# Nanobody variants against a GntR-family regulator

The target is a GntR-family DNA-binding transcriptional regulator from Actinomycetes, possibly a single domain of it.

Target sequence: MPRVTLVPNIRPVHLPEARQAIPHVHAYLRECILDGTLKPGTKLSQVSLARQLGISRTPLREVLRMLQEEGLVEIEPNQRTRVAGLDPQELDDIYATRILQETLALSMTIGGFGSGLRDEAERLLATLRAAAKDGDFTAWFAAHGDYHRLLTSGAGEAMQRRLRVLADRTIRYIRIYQLSEPDDWQTVGDEEHARILEALVAGDERAALSGMGRHLARTALRVLGDCAPDYAPVAVPHALALIDRD

Starting nanobody binder (both chains numbered sequentially): QVQLVESGGGLVQTGGSLRLSCAASGRFFEFLPMGWFRQAPGKEREFVSSIRFDGSKTFYANSVKGRFTISRDNAKNTVYLQMNSLKAEDTAVYYCAASNRLSTRLLDPSAYDYWGQGTQVTVSS

Backbone model:
Amino acid sequence: MPRVTLVPNIRPVHLPEARQAIPHVHAYLRECILDGTLKPGTKLSQVSLARQLGISRTPLREVLRMLQEEGLVEIEPNQRTRVAGLDPQELDDIYATRILQETLALSMTIGGFGSGLRDEAERLLATLRAAAKDGDFTAWFAAHGDYHRLLTSGAGEAMQRRLRVLADRTIRYIRIYQLSEPDDWQTVGDEEHARILEALVAGDERAALSGMGRHLARTALRVLGDCAPDYAPVAVPHALALIDRD
Amino acid sequence: QVQLVESGGGLVQTGGSLRLSCAASGRFFEFLPMGWFRQAPGKEREFVSSIRFDGSKTFYANSVKGRFTISRDNAKNTVYLQMNSLKAEDTAVYYCAASNRLSTRLLDPSAYDYWGQGTQVTVSS
Repeated sequence: MPRVTLVPNIRPVHLPEARQAIPHVHAYLRECILDGTLKPGTKLSQVSLARQLGISRTPLREVLRMLQEEGLVEIEPNQRTRVAGLDPQELDDIYATRILQETLALSMTIGGFGSGLRDEAERLLATLRAAAKDGDFTAWFAAHGDYHRLLTSGAGEAMQRRLRVLADRTIRYIRIYQLSEPDDWQTVGDEEHARILEALVAGDERAALSGMGRHLARTALRVLGDCAPDYAPVAVPHALALIDRD
Repeated sequence: QVQLVESGGGLVQTGGSLRLSCAASGRFFEFLPMGWFRQAPGKEREFVSSIRFDGSKTFYANSVKGRFTISRDNAKNTVYLQMNSLKAEDTAVYYCAASNRLSTRLLDPSAYDYWGQGTQVTVSS
């Protein structure tokens, strides 16, 4: 019999009632995956995990299915379960697509960017700064998402929905990176967000579009440099070349 | 397609200082990690220092730690190597390099895709 290896860093959960097991365990495992407690590629033995969590395998299978639907675990053809891996080519492709679509949506927002949108953007930047200072990544990602959605709010509803899907797919990559590289990353990002807003207020479309594209590119390249240092990005540079024409 | 041109080499006394510059041309320089290498006569090209594309991380060969400082100014498309407390063994041709890979820990010259022509540094007693 092969050895059954414990899933690292998993603690028993306190379950108030049996009918609460699925939502409780789902929330716990989801946060473990998103904050890097369970690293990408970690095998999730259902036998070991059920024992470590203090639940039966039936509710655990449902939790793993929920995590699979969210893209956080992979169930392989041989029924092996693991935390979803980081795919450098996928990250490169997603960010290249975001560069093109977010700059298009931003261009559709500029003409209607009035004092109401300006005030809301400034409130969101203040929220980002406070969350960064407090180390509150959950609040930071929520405000960050709201900031980007505000800056792309001039696009049609179908485009906005597509942008939200793409942004959601990058969240786990960003959360994992922030845990490994806390230094000046958010400070540089804050300056970039502020410069994009300044360009919008000034009506400077070229500066706003270039600023957004370069901000997204810097984010992608920081994550890629940490998780796949030997990968040479292709899609992000092509997207930048398309939006940053002389 | 990045072109790199080094400058600032010359003759300097032991214990002296020198600042090398590497001017880059081409698109999106601010997204490429940069490094300095050197080659003394009769020796293989060796790693000196590297810097992440945004300047946030640096790496140094043990032989130059505490004496050399790499920096970059992405607005000017330029990378610098400040060399202090120079020794005779620092005499070499110094090359600027850039990589399409994102790591600053690439010590092997083969990991770098773009190279300058080099600038001579000579340290005399």

All structures are modeled, so every effect on binding is a prediction rather than a measurement.

## Design 1

The binder receives Phe28 to Tyr, Leu102 to Ile and Asp113 to Asn. Phe28 in CDR1 rests against target Arg214, Leu240, Ala241 and Asp244. Leu102 in CDR3 packs against target Leu221, Leu224, Gly225 and Pro233 and shares a backbone hydrogen bond with Pro229. Asp113, also in CDR3, has no stable contact.

The combination is predicted to be severely damaging, and no reliable binding pose emerges. The added hydroxyl or altered branching may disturb close packing, but their effects cannot be separated. The starting sequence remains the working design.

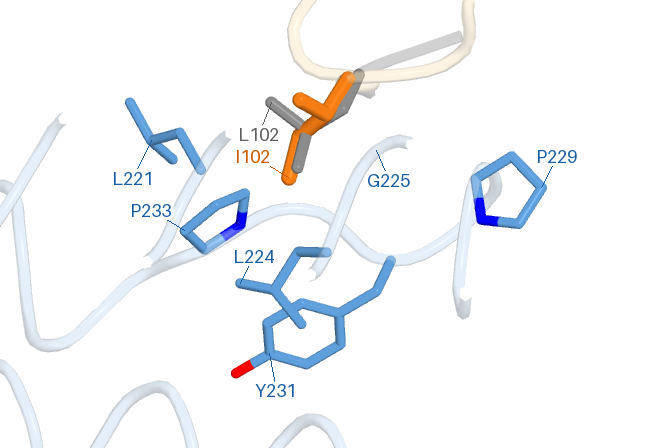
Leu102 to Ile near target Leu221, Leu224 and Pro233, with the old side chain gray, the new one orange and target residues blue. Dashes in these pictures mark polar contacts in a single prediction; the description keeps to bonds found in a majority of the models.

## Design 2

Binder Arg27 to Lys accompanies Ser103 to Asn. Arg27 in CDR1 hydrogen-bonds to the backbone of target Ala241 and Asp244 and leans on Ala241. Ser103 in CDR3 holds target Pro229 through packing and a backbone hydrogen bond.

The pair is predicted to be tolerated, without gain, and is not kept. Lys27 trades the arginine's contacts for a salt bridge to target Asp244, while Asn103 adds a hydrogen bond to target Asp230. Binder Arg52 gains a backbone bond to target Arg222, but binder Lys57 loses target Glu181. These exchanges may cancel.

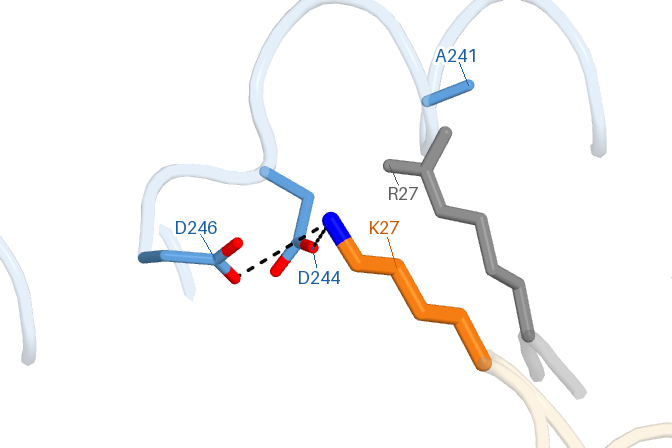
Arg27 to Lys beside target Ala241, Asp244 and Asp246.

## Design 3

Binder Ser103 to Asn, next to target Pro229, is tested alone.

In silico it performs about as well as the working design, which stays. The hydrogen bond to target Asp230 recurs, though binder Phe53 and Arg101 lose packing against target Arg218 and Asp230, respectively. The Pro229 bond uses the backbone, which probably lets the side chain vary.

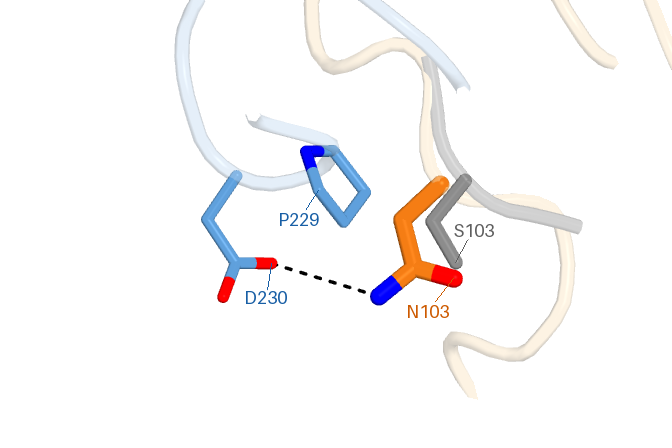
Ser103 to Asn with target Pro229 and Asp230.

## Design 4

Binder Met34 to Val changes a CDR1 residue with no lasting target contact.

The mutation is predicted to be advantageous and enters the working design. Val34 also stays off the target, but binder Lys57 gains a salt bridge to target Asp226. The smaller, branched side chain may act indirectly by settling the neighboring loops.

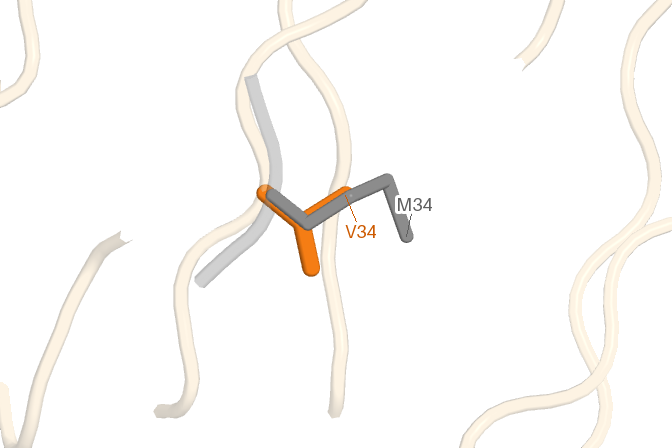
Met34 to Val, with no target residue close enough to draw.

## Design 5

Binder Asp54 to Trp replaces a CDR2 residue that forms a salt bridge with target Arg222.

This design underperforms in silico and is dropped. Trp54 lies against target Arg218 instead. Binder Arg52 picks up target Glu181, while binder Lys57 loses target Asp226. Aromatic packing apparently cannot replace a negative charge beside this arginine-rich helix.

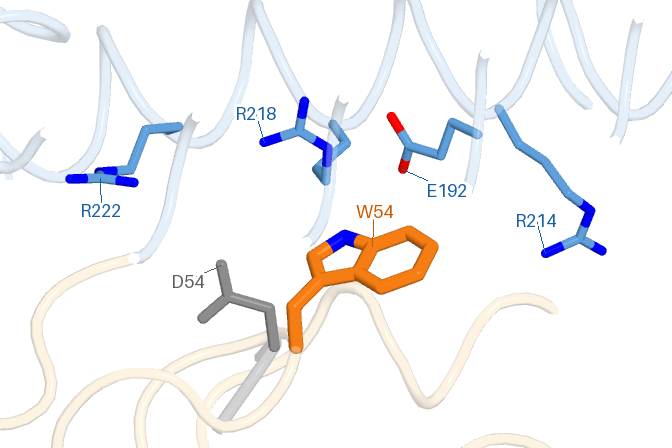
Asp54 to Trp near target Arg214, Arg218 and Arg222.

## Design 6

The binder's CDR3 takes Asn100 to Ser, Ser103 to Asn and Asp108 to Gly. Asn100 grazes target Ala232 and Pro233, Ser103 holds target Pro229, and Asp108 has no stable contact.

Together they are predicted to be damaging and are discarded. Contacts are unchanged apart from Asn103 bonding to target Asp230, so they do not explain the decline. Gly108 might loosen the loop, but it is not tested alone.

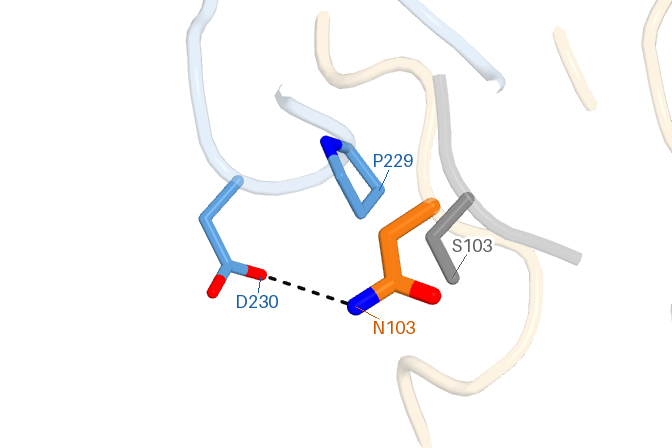
Ser103 to Asn beside target Pro229 and Asp230.

## Design 7

The binder mutations are Glu30 to Gln, Arg52 to Gln and Arg101 to Asn. Glu30 in CDR1 pairs with target Arg214. Arg52 in CDR2 pairs with target Asp226 and lies against the like-charged Arg222. Arg101 in CDR3 only brushes the target loop from Pro229 to Ala232.

The design underperforms badly in silico, yields no dependable pose and is rejected. Neutral amides cannot form the former salt bridges, a plausible cause of the decline.

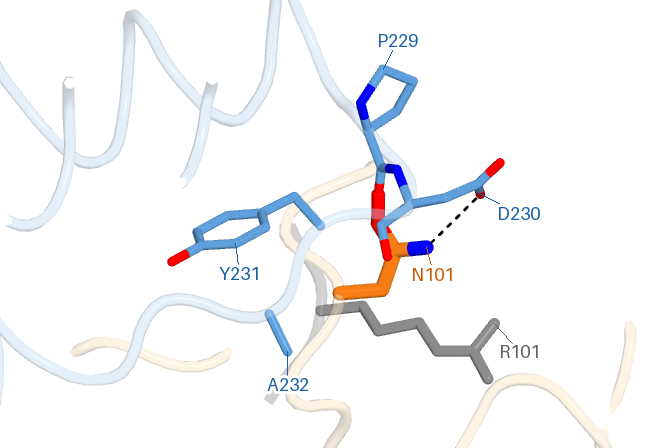
Arg101 to Asn alongside target Pro229, Asp230, Tyr231 and Ala232.

## Design 8

Binder Arg27 to Lys joins Asn100 to Ser and Thr104 to Val. Arg27 now hydrogen-bonds only to the backbone of target Asp244, Asn100 skims target Ala232 and Pro233, and Thr104 in CDR3 makes no consistent contact.

This set outperforms the working design in silico and replaces it. Lys27 keeps the backbone bond and adds a salt bridge to Asp244, while Ser100 and Val104 remain peripheral. The charge pair may help, but Lys27 brought no net gain in design 2, so the credit cannot be assigned.

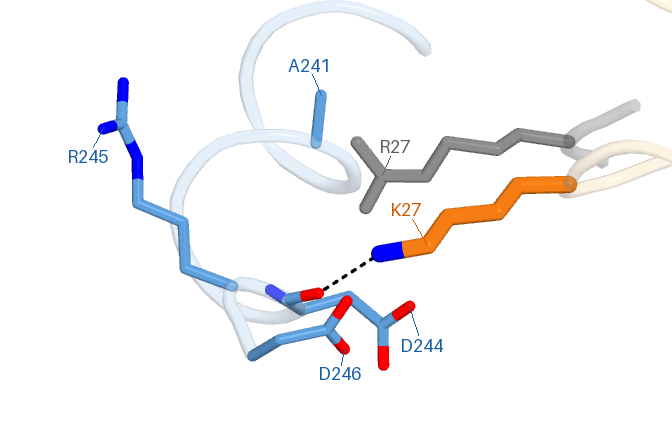
Arg27 to Lys near target Ala241, Asp244 and Asp246.

## Design 9

Binder Ser103 to Asp introduces a charge where the backbone bonds to target Pro229.

The mutation is predicted to be tolerated but offers no advance and is left out. Asp103 preserves the Pro229 contacts despite approaching the like-charged target Asp230, again suggesting that the backbone matters most here.

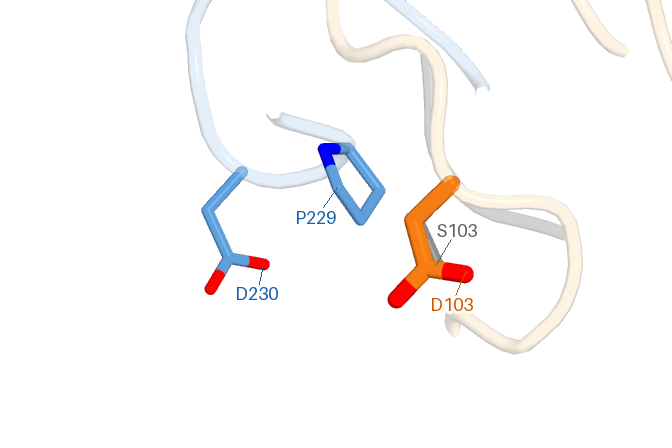
Ser103 to Asp with target Pro229 and Asp230.

## Design 10

Binder Phe28 to Leu is paired with Leu102 to Asp. Phe28 touches target Arg214, Leu240, Ala241 and Asp244, and Leu102 fills the patch around target Leu221, Leu224 and Pro233.

Heavy damage is predicted, and neither is kept. Leu28 no longer reaches Arg214, and Asp102 retains only target Gly225, losing the backbone bond to Pro229. Binder Lys27 loses its salt bridge, while binder Arg101 gains target Ala232. A carboxylate probably suits the hydrophobic patch poorly, although the smaller Leu28 may contribute.

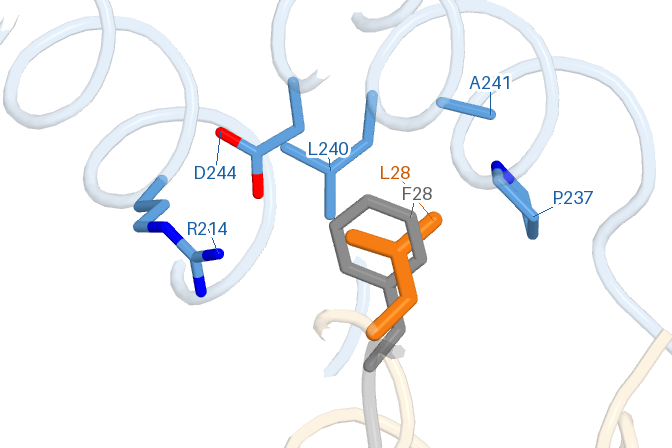
Phe28 to Leu among target Arg214, Leu240, Ala241 and Asp244.

## Design 11

Binder Phe31 to Tyr adds a hydroxyl to a CDR1 ring nestled among target Arg214, Ala217, Arg218, Leu221 and Leu240.

This mutation alone is predicted to be highly damaging, leaves no credible pose and is rejected. The pocket likely lacks room or a hydrogen-bond partner for the hydroxyl.

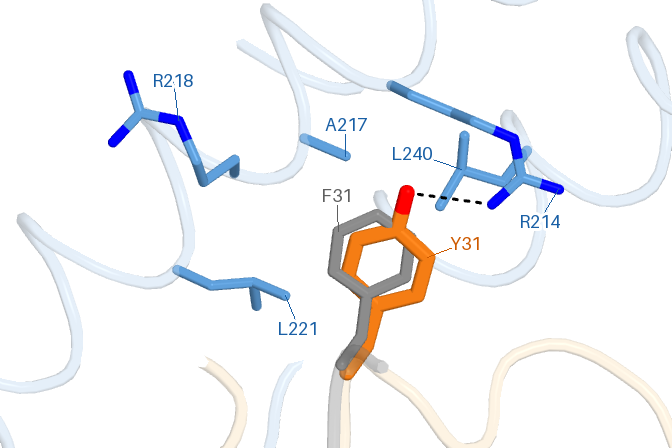
Phe31 to Tyr amid target Arg214, Ala217, Arg218, Leu221 and Leu240.

## Design 12

Binder Glu30 to Ala comes with Ser100 to Tyr. Glu30 forms the salt bridge to target Arg214, and Ser100 lightly touches target Ala232 and Pro233.

The pair underperforms in silico and is set aside. Ala30 hardly reaches Arg214, and Tyr100 makes only glancing contacts. Binder Phe28 gains target Pro237 but loses Arg214, Ala241 and Asp244. Both the missing charge and the shifted ring could be responsible.

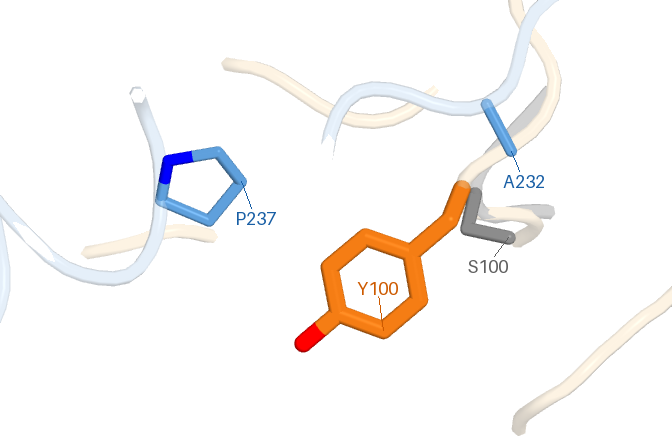
Ser100 to Tyr near target Ala232 and Pro237.

## Design 13

Binder Phe53 to Leu shrinks a CDR2 side chain that covers target Arg218, Leu221 and Arg222.

The design falls far short in silico and is not adopted. Leu53 retains only Leu221, suggesting that a broad, flat ring is needed to reach the flanking arginines.

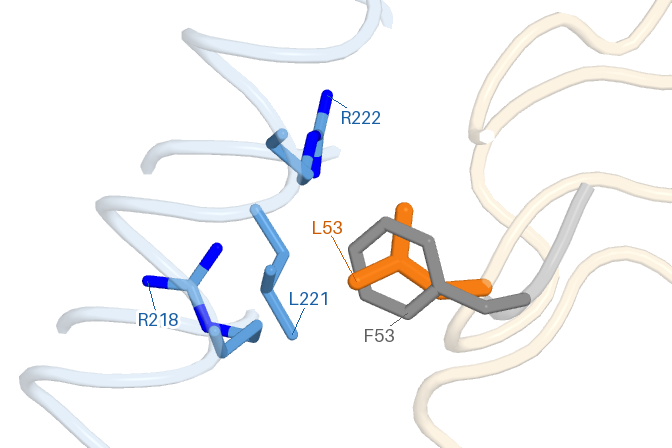
Phe53 to Leu facing target Arg218, Leu221 and Arg222.

## Design 14

Binder Pro33 to Asn is combined with Ser103 to Asn. Pro33 in CDR1 has no persistent contact, and Ser103 holds target Pro229.

The combination is predicted to be advantageous and becomes the working design. Asn33 stays off the target, and Asn103 keeps the Pro229 contacts without bonding to target Asp230. Binder Leu102 now packs against Pro229 instead of hydrogen-bonding to it. These contacts do not explain the gain. Since Asn103 alone was neutral earlier, releasing the proline's constraint on CDR1 may contribute.

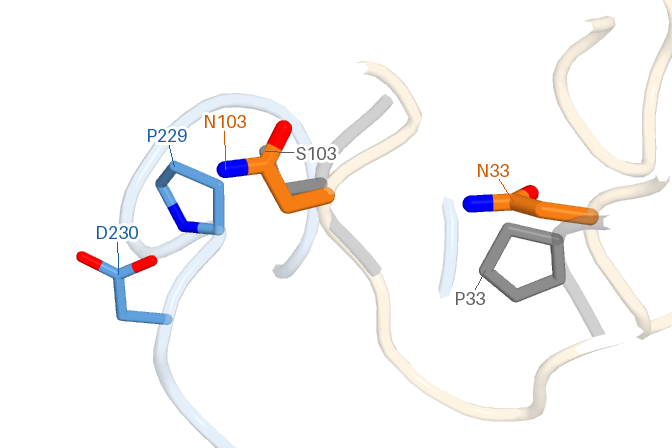
Ser103 to Asn and Pro33 to Asn, with target Pro229 and Asp230.

## Design 15

Binder Glu30 to Ile puts a hydrophobic side chain in place of target Arg214's salt-bridge partner.

It underperforms sharply in silico, gives no trustworthy pose and is discarded. Together with the glutamine and alanine variants, this points to a need for negative charge here.

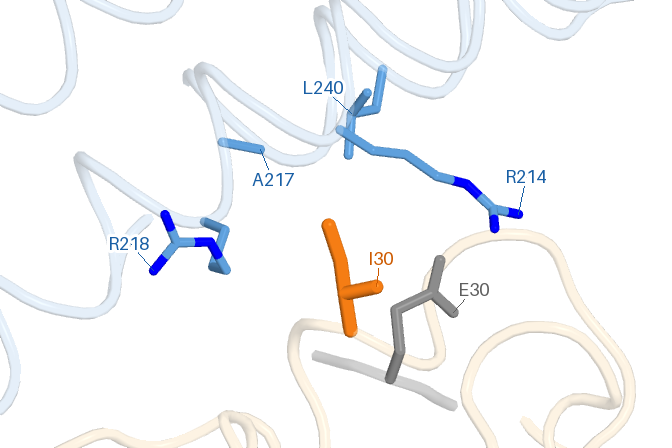
Glu30 to Ile near target Arg214, Ala217 and Arg218.

## Design 16

The binder receives Phe28 to Tyr, Ser56 to Pro and Lys57 to Gly. Phe28 sits against target Arg214, Leu240, Ala241 and Asp244. In CDR2, Ser56 grazes target Glu181, Asp184 and Arg222, and Lys57 pairs with target Asp226.

The set is predicted to be damaging and is not retained. Tyr28 loses Ala241 but hydrogen-bonds to Asp244 and the Leu240 backbone, and Pro56 packs against Asp184. Gly57 makes no stable contact, and binder Lys27 loses its salt bridge. The lost charge pairs may outweigh the new contacts.

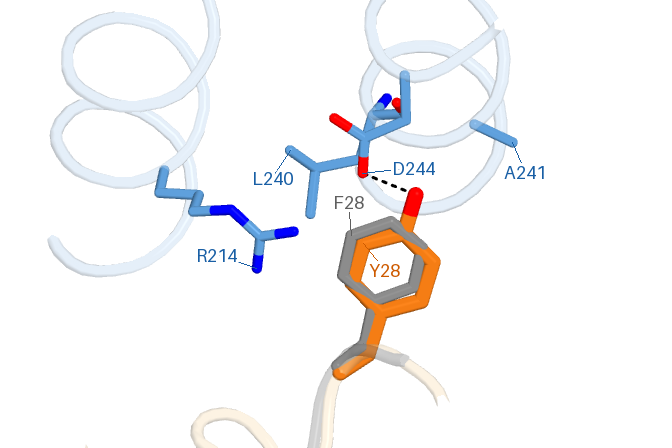
Phe28 to Tyr among target Arg214, Leu240, Ala241 and Asp244.

## Design 17

The binder mutations are Phe31 to Ser, Arg52 to Pro and Leu102 to Gln. Phe31 occupies the pocket by target Ala217 and Leu240, Arg52 pairs with target Asp226, and Leu102 covers target Leu221, Leu224, Gly225, Pro229 and Pro233.

Severe damage is predicted, with no reliable pose, and the working design stands. Losing hydrophobic anchors and a salt bridge together is the likely cause.

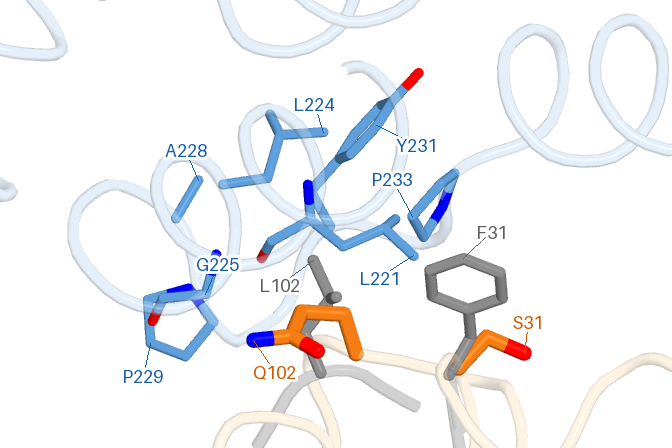
Leu102 to Gln and Phe31 to Ser, overlaid on the earlier design's pose, with target Leu221, Leu224 and Pro233.

## Final design

Design 14 is the best overall, carrying Arg27 to Lys, Pro33 to Asn, Met34 to Val, Asn100 to Ser, Ser103 to Asn and Thr104 to Val. It far outperforms the starting nanobody in silico, with moderate confidence in the modeled interface.

Final sequence: QVQLVESGGGLVQTGGSLRLSCAASGKFFEFLNVGWFRQAPGKEREFVSSIRFDGSKTFYANSVKGRFTISRDNAKNTVYLQMNSLKAEDTAVYYCAASSRLNVRLLDPSAYDYWGQGTQVTVSS

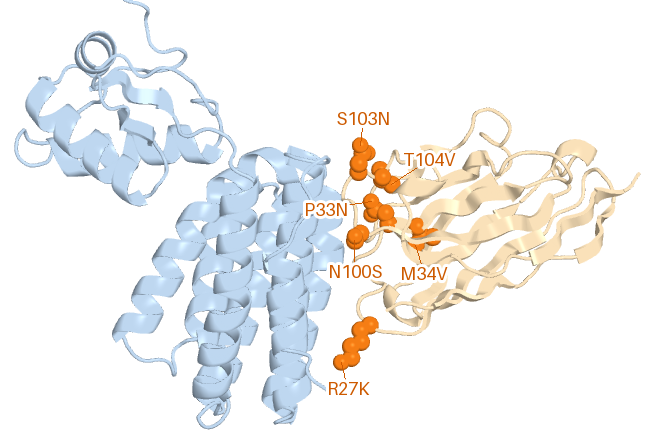
The final complex, with the target pale blue, the binder pale orange and side chains that differ from the start as orange spheres.

## What the target wants from a binder

The predictions favor hydrophobic side chains around target Leu221 and Leu240. Binder Phe31 and Phe53 have the clearest support, since even tyrosine at 31 or leucine at 53 is very costly. Phe28 and Leu102 also appear worth keeping, although they were changed only alongside other mutations.

Around this core, the models favor complementary charges: binder Glu30 and Asp54 opposite target Arg214 and Arg222, binder Arg52 and Lys57 opposite target Asp226, and binder Lys27 opposite target Asp244. Binder position 103 holds target Pro229 through its backbone and accepts serine, asparagine or aspartate.

Predicted gains come from designs that preserve these anchors and alter nearby residues with little target contact, most clearly binder Met34 to Val. The changes to avoid, by these predictions, are shrinking the aromatic anchors, making the hydrophobic core polar and removing the charges around it.